Nanobody substitutions against a SipL SPOCS domain-containing protein

The target is a SipL SPOCS domain-containing protein, or possibly one domain of it: MSNPIMLSNTIRMSDNKIKAKDLVLTGKVFFESEDFVLRGVKINFRYDGGKKTDIIDSISYSCVDPLTFNSVTFKVNTTKPVIEQDTIDKATEAIHLNIPIDEAIIKIYKLEFGMVFLSITVPFVKLSEN

The starting binder is a 118-residue nanobody: QVQLVESGGGLVRPGGSLRLSCAASGSTFSSLTMGWYRQAPGKQRELVARIAPRGSTNYADSVKGRFTISRDNAKNAVYLQMNSLKPEDTAVYYCNAIDFGPYLADYWGQGTQVTVSS

The predicted pose of the binder on its target:
Amino acid sequence: MSNPIMLSNTIRMSDNKIKAKDLVLTGKVFFESEDFVLRGVKINFRYDGGKKTDIIDSISYSCVDPLTFNSVTFKVNTTKPVIEQDTIDKATEAIHLNIPIDEAIIKIYKLEFGMVFLSITVPFVKLSEN
Amino acid sequence: QVQLVESGGGLVRPGGSLRLSCAASGSTFSSLTMGWYRQAPGKQRELVARIAPRGSTNYADSVKGRFTISRDNAKNAVYLQMNSLKPEDTAVYYCNAIDFGPYLADYWGQGTQVTVSS
């Protein structure tokens, strides 16, 4: 199975360069597994005119890949988290998520001095059954 | 608290095979990321293979295609099948366990010697 790199249809080539924000990658480029350990959940609110509103824009799931030990955050464009932070805080065992990585959209949103900052969006996440 | 005990090391000729075993006791084995590392004299300890709680695996490039990591949750054991052994595989092999629960804990065995030599 190949590891495809998917380019946005809005990408413009200027001086033989592609802008980082226009590069879209699939989840198979970065991940070999759909199993992640959940560490935290954050509700992202919409901003209007620089002011935070009460409108929920998305939910972010802070995870660790138990195979590579890398930290990774997955964003879902929904208004209700699958689990509350308080439940995570009280857990006595690792909480696992199943992440549909084949459906992940990965964008580079920032490049600074050897650092690549990624935005990873998936259509949903599921709590893994024991 | 997890205790790890390796076995199955020994002396083998190039091209031979060995199967390492690691018995785990203590905590819930099925929730652990298990791994094998190795250290040759004068070298840094390096990852050989890992297996996540749900069975996904990762291998060092130098062993891919020759070594297979597996786990048996009923027996609380992890294994490393080593085929097509080379002299450069000579090292002490260590079993490792990571508990990604709230206290994030890291456990190591005492190691087993593997020597590949004519």

Residues are numbered sequentially along each chain, not by an antibody scheme. All structures and binding changes here come from computed assessments of predicted interfaces, not from measurement.

The site mixes strands and loops. The target's V37, V64, P66, L67 and F69 offer a hydrophobic surface, met by the binder's T33 in CDR1, R50, A52 and N58 in CDR2, and I98 and F100 in CDR3. CDR2 also reaches target D35, H96 and E129, while CDR3 reaches target R39, T92 and E93. Each step alters the running best, initially the starting nanobody.

The first step is P53L, replacing a CDR2 proline that rests against target H96. What it does, basically, is leave predicted binding about as it was, so it is not kept. Leucine still meets H96. Binder A52 and N58 gain contacts while T33 loses its hydrogen bond, changes that may offset one another.

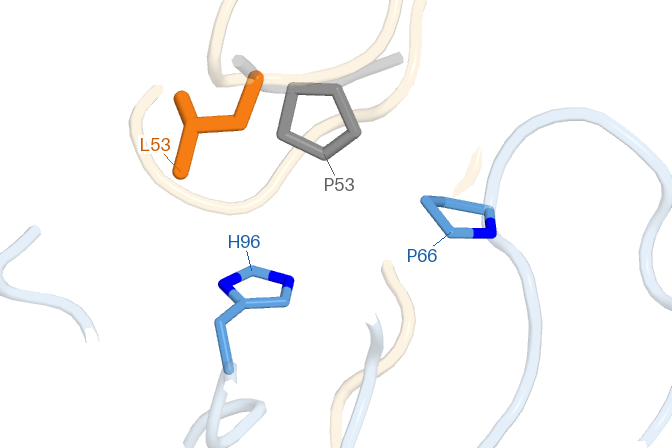
P53L beside target P66 and H96, with the old side chain gray, the new one orange and target residues blue. Throughout, dashed lines are the polar contacts of just the one model drawn; the text goes by what most predictions agree on, which may be fewer bonds.

Next, T33I replaces the threonine that hydrogen-bonds to the backbone of target P66. The variant's modelled engagement with the target likely fades sharply. No reliable binding arrangement emerges. Isoleucine keeps threonine's branching but is larger and has no hydroxyl, so either crowding or the missing bond could be responsible.

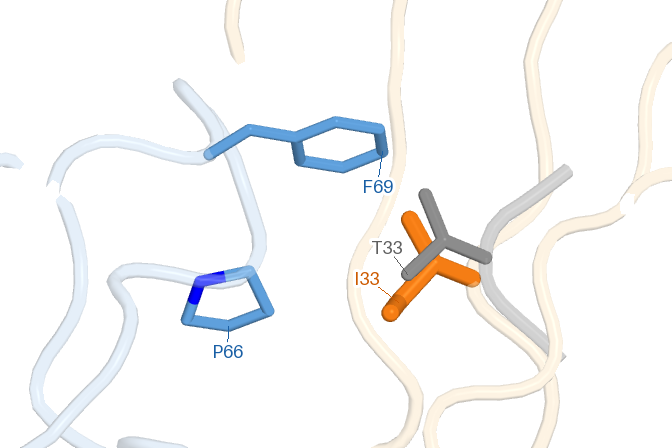
T33I with target P66 and F69.

R54N changes a CDR2 arginine that lies against target D35 and hydrogen-bonds to the backbone of E129. Probably, by the prediction, it leaves the nanobody binding far less tightly. The variant cannot be placed with confidence. A short, neutral asparagine plausibly lacks the reach and charge to suit this acidic area.

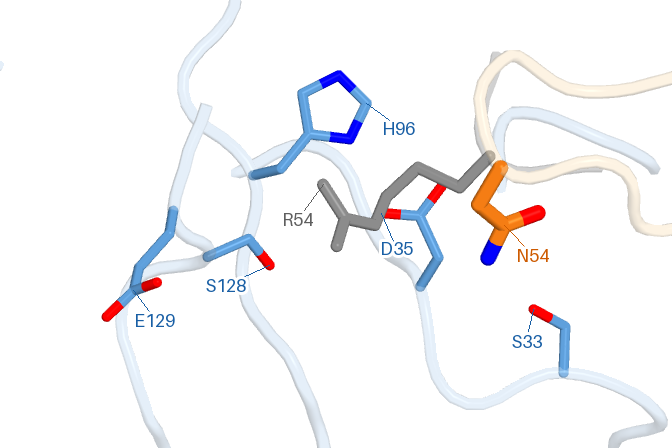
R54N laid onto the earlier design's pose, with target S33, D35, H96, S128 and E129.

T33I/I98G alters both the threonine bonded to target P66 and an isoleucine touching target F69. What the pair does is greatly reduce predicted binding. Again there is no dependable complex to inspect. Glycine removes a hydrophobic side chain, but T33I alone is already very damaging, so the effect of I98G is unknown.

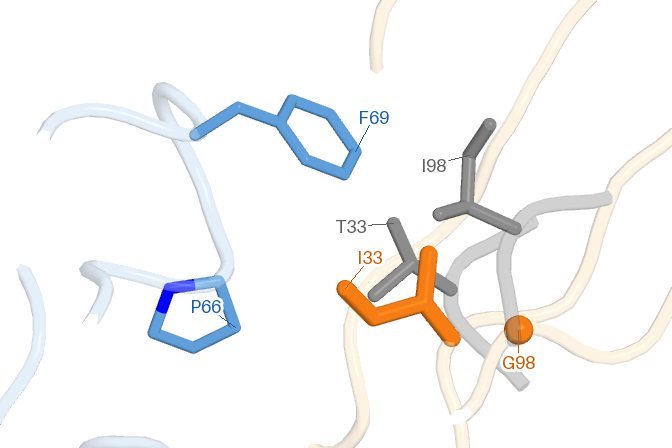
T33I/I98G with target P66 and F69.

G101L adds a side chain to a CDR3 glycine whose backbone hydrogen-bonds to target R39. This variant's predicted engagement likely intensifies greatly, and it becomes the running best. L101 gives up that bond and settles against target T92, E93 and A94, taking over T92 and E93 from binder P102. Elsewhere, binder A52 picks up target P66, R54 meets target H96, and L104 reaches target F69. Leucine probably covers the nonpolar parts of the target loop, and replacing a flexible glycine may also steady CDR3.

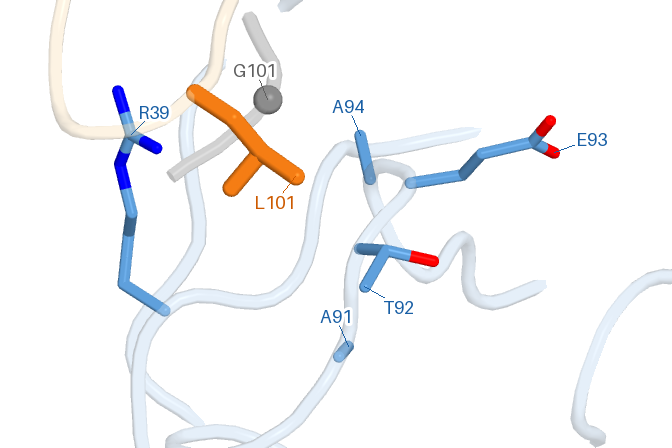
G101L with target R39, A91, T92, E93 and A94.

With L101 carried forward, P53Y revisits the proline against target H96. Probably it leaves the modelled nanobody binding less tightly. Tyrosine retains the H96 contact and binder S31 gains one with target A94, so the contacts do not explain the decline.

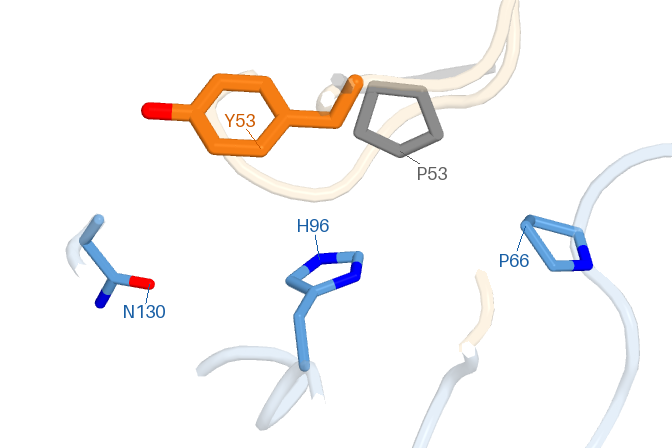
P53Y with target P66, H96 and N130.

F100V replaces the CDR3 phenylalanine that sits against target V37, V64, P66 and F69 and bonds to R39 through its own backbone. What this does, basically, is cut computed binding steeply. Valine loses P66 and the R39 bond. Binder L101 trades target T92 and E93 for V37 and R39, and binder N58 leaves target L67. The smaller side chain seems to disturb how the whole loop is seated.

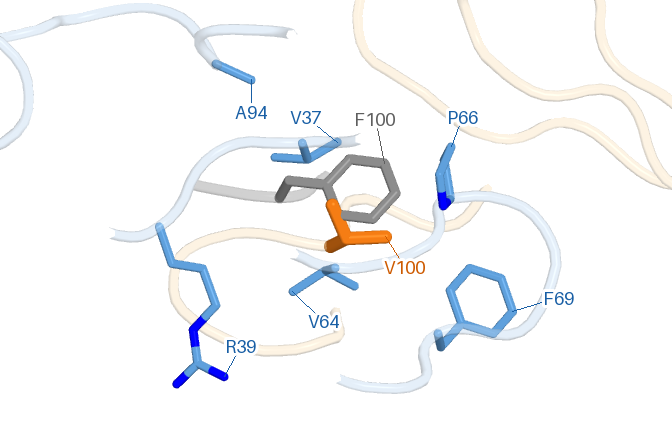
F100V with target V37, R39, V64, P66, F69 and A94.

F100L puts leucine in place of the same ring on that hydrophobic surface. The variant's predicted engagement likely fades a great deal. Leucine preserves the R39 bond but misses target V37, and binder L101 loses target T92. Hydrophobic character alone appears insufficient without the ring's breadth.

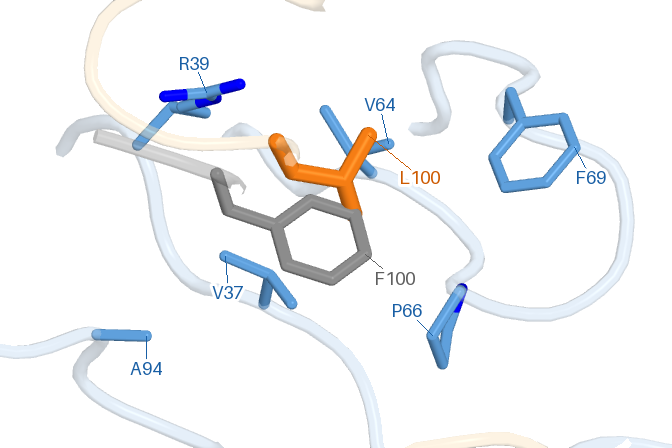
F100L with target V37, R39, V64, P66, F69 and A94.

Y103D changes a CDR3 tyrosine whose backbone, in the running best, hydrogen-bonds to target R39. In the prediction, it probably leaves the nanobody binding about as tightly, and tyrosine stays. Aspartate only grazes R39, and binder R54 loses target H96. The backbone of binder P102 now bonds to R39, which may compensate.

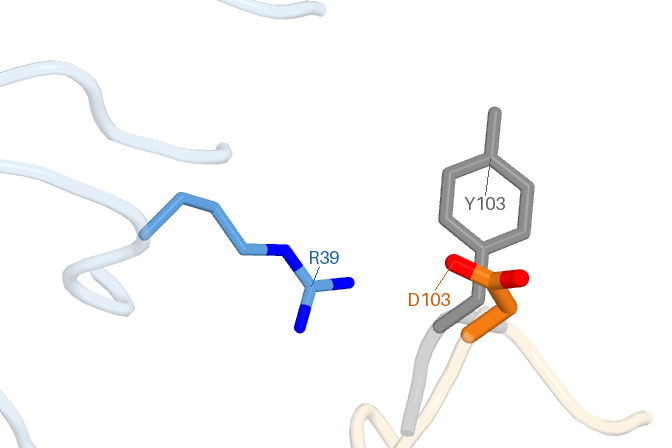
Y103D with target R39.

T33I now comes up on the L101 background, where the threonine both bonds to target P66 and touches F69. What it does is sharply reduce expected binding. As before, no trustworthy placement results, suggesting that the improved CDR3 cannot make up for losing this threonine.

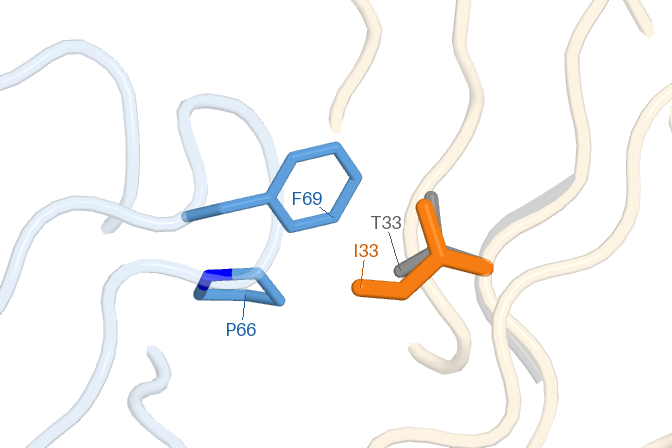
T33I laid onto the earlier design's pose, with target P66 and F69.

Y103K puts a positive charge at the position whose backbone bonds to target R39. The variant's computed engagement likely fades. Like aspartate, lysine hardly reaches R39, and the backbone bond passes to binder P102; binder R54 also gains target S128. Since aspartate is tolerated with a similar rearrangement, repulsion between lysine and R39 is a reasonable guess.

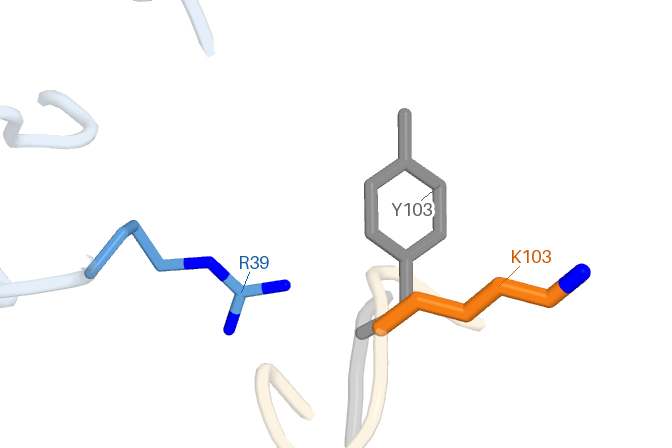
Y103K with target R39.

N58L replaces a CDR2 asparagine lying against target L67. Probably it leaves the nanobody binding more tightly in the model, and G101L/N58L becomes the running best. Leucine keeps the L67 contact, presumably as a better match for a nonpolar neighbour than an amide is. Binder S56 also now touches and hydrogen-bonds to target S33, which may contribute.

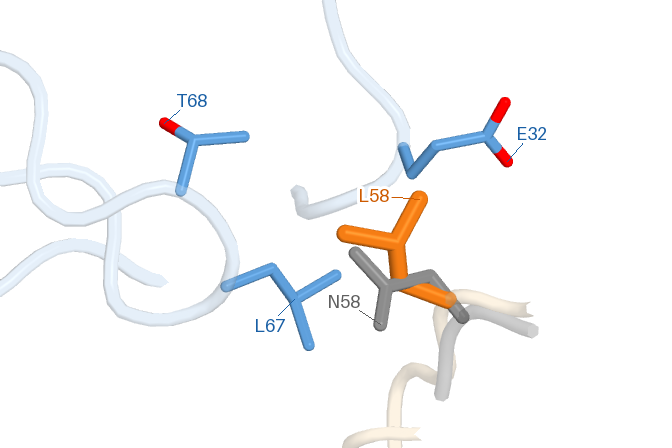
N58L with target E32, L67 and T68.

On this background, F100L again replaces the ring spanning target V37, V64, P66 and F69. What it does, basically, is reduce predicted binding. Leucine loses both valines, binder L101 loses target T92, and Y103 loses its bond to target R39. Poorer filling at position 100 seems to unsettle its neighbours.

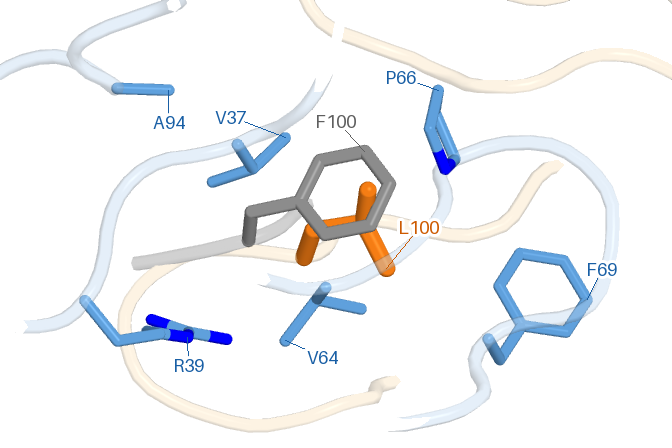
F100L with target V37, R39, V64, P66, F69 and A94.

T33Y puts an aromatic side chain where threonine meets target P66 and F69. The variant's modelled engagement likely falls away steeply. It yields no convincing bound structure. Tyrosine has a hydroxyl, but at the far end of a bulky ring; taken with isoleucine, this suggests a need for a small residue with a close-in hydrogen-bond donor.

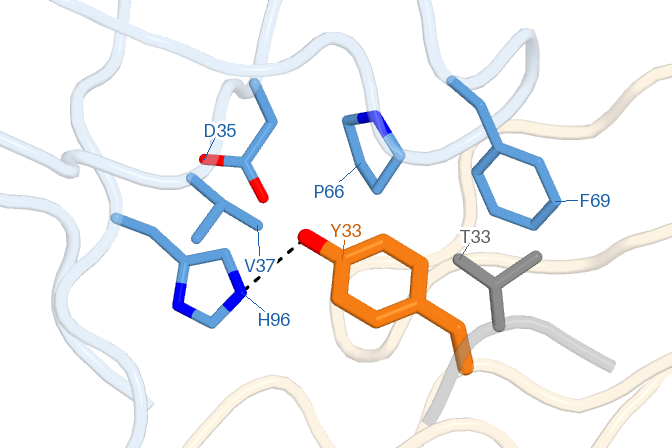
T33Y with target D35, V37, P66, F69 and H96.

R54K/I98V combines two conservative substitutions. The arginine at this point touches target D35 and H96 and hydrogen-bonds to N130, while the isoleucine touches target F69. Probably the pair leaves the nanobody binding more tightly, as computed, and it joins the running best. K54 keeps D35 and H96 and bonds to the backbone of target E129 instead, and V98 still meets F69. Lysine retains the charge and much of the reach that asparagine lacks, which may explain its acceptability, but neither substitution can be credited separately.

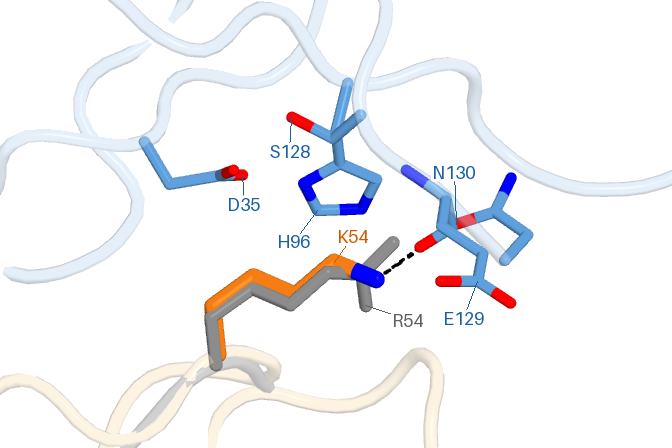
R54K with target D35, H96, S128, E129 and N130.

With K54 and V98 in place, F100L replaces the phenylalanine still covering target V37, V64, P66 and F69. The variant's predicted engagement likely fades. This time leucine misses V64. Binder L101 again loses target T92, and binder S56 and Y103 lose their hydrogen bonds, although S56 gains target L67. Leucine apparently cannot span everything the ring does.

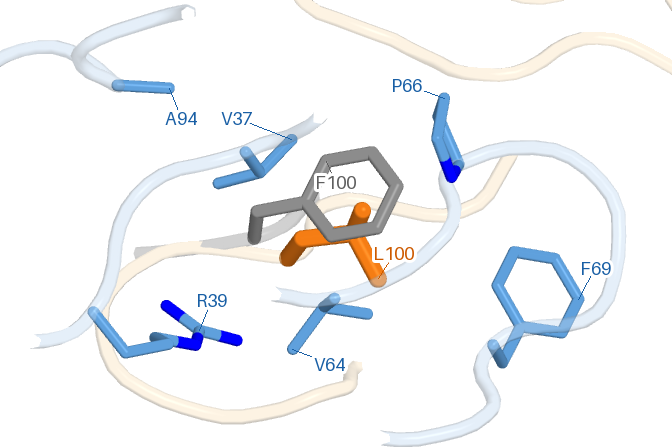
F100L with target V37, R39, V64, P66, F69 and A94.

The best design overall is R54K/N58L/I98V/G101L, with a confidently modelled interface and far better predicted binding than the start: QVQLVESGGGLVRPGGSLRLSCAASGSTFSSLTMGWYRQAPGKQRELVARIAPKGSTLYADSVKGRFTISRDNAKNAVYLQMNSLKPEDTAVYYCNAVDFLPYLADYWGQGTQVTVSS

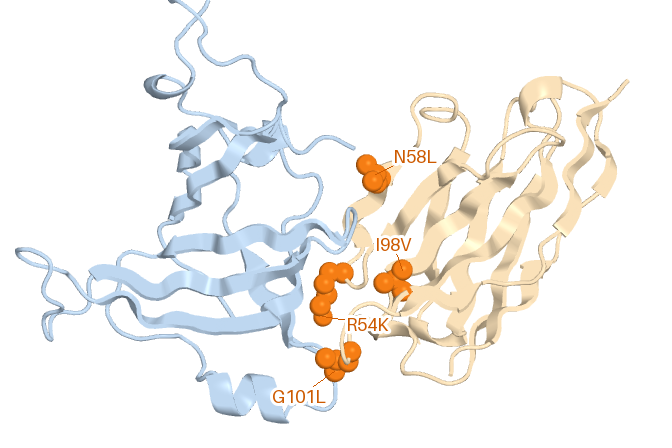
The whole final complex, with the target pale blue, the binder pale orange and side chains that differ from the start as orange spheres.

The predictions favor a binder that covers the target's hydrophobic surface while hydrogen-bonding to its exposed backbone. That means an aromatic F100 across target V37, V64, P66 and F69, and a small, polar T33 bonded to target P66. Binder R50 bonds to the backbone of target L67, though it is never varied. Around this core, they favor leucine at 101 against the target's T92 to A94 loop, leucine at 58 against target L67, and a long, positive side chain at 54 near target D35, best seen as lysine paired with valine at 98 on target F69. They argue against bulkier residues at 33, smaller aliphatic ones at 100, asparagine at 54 and lysine at 103, and show no benefit from replacing P53 with leucine or tyrosine.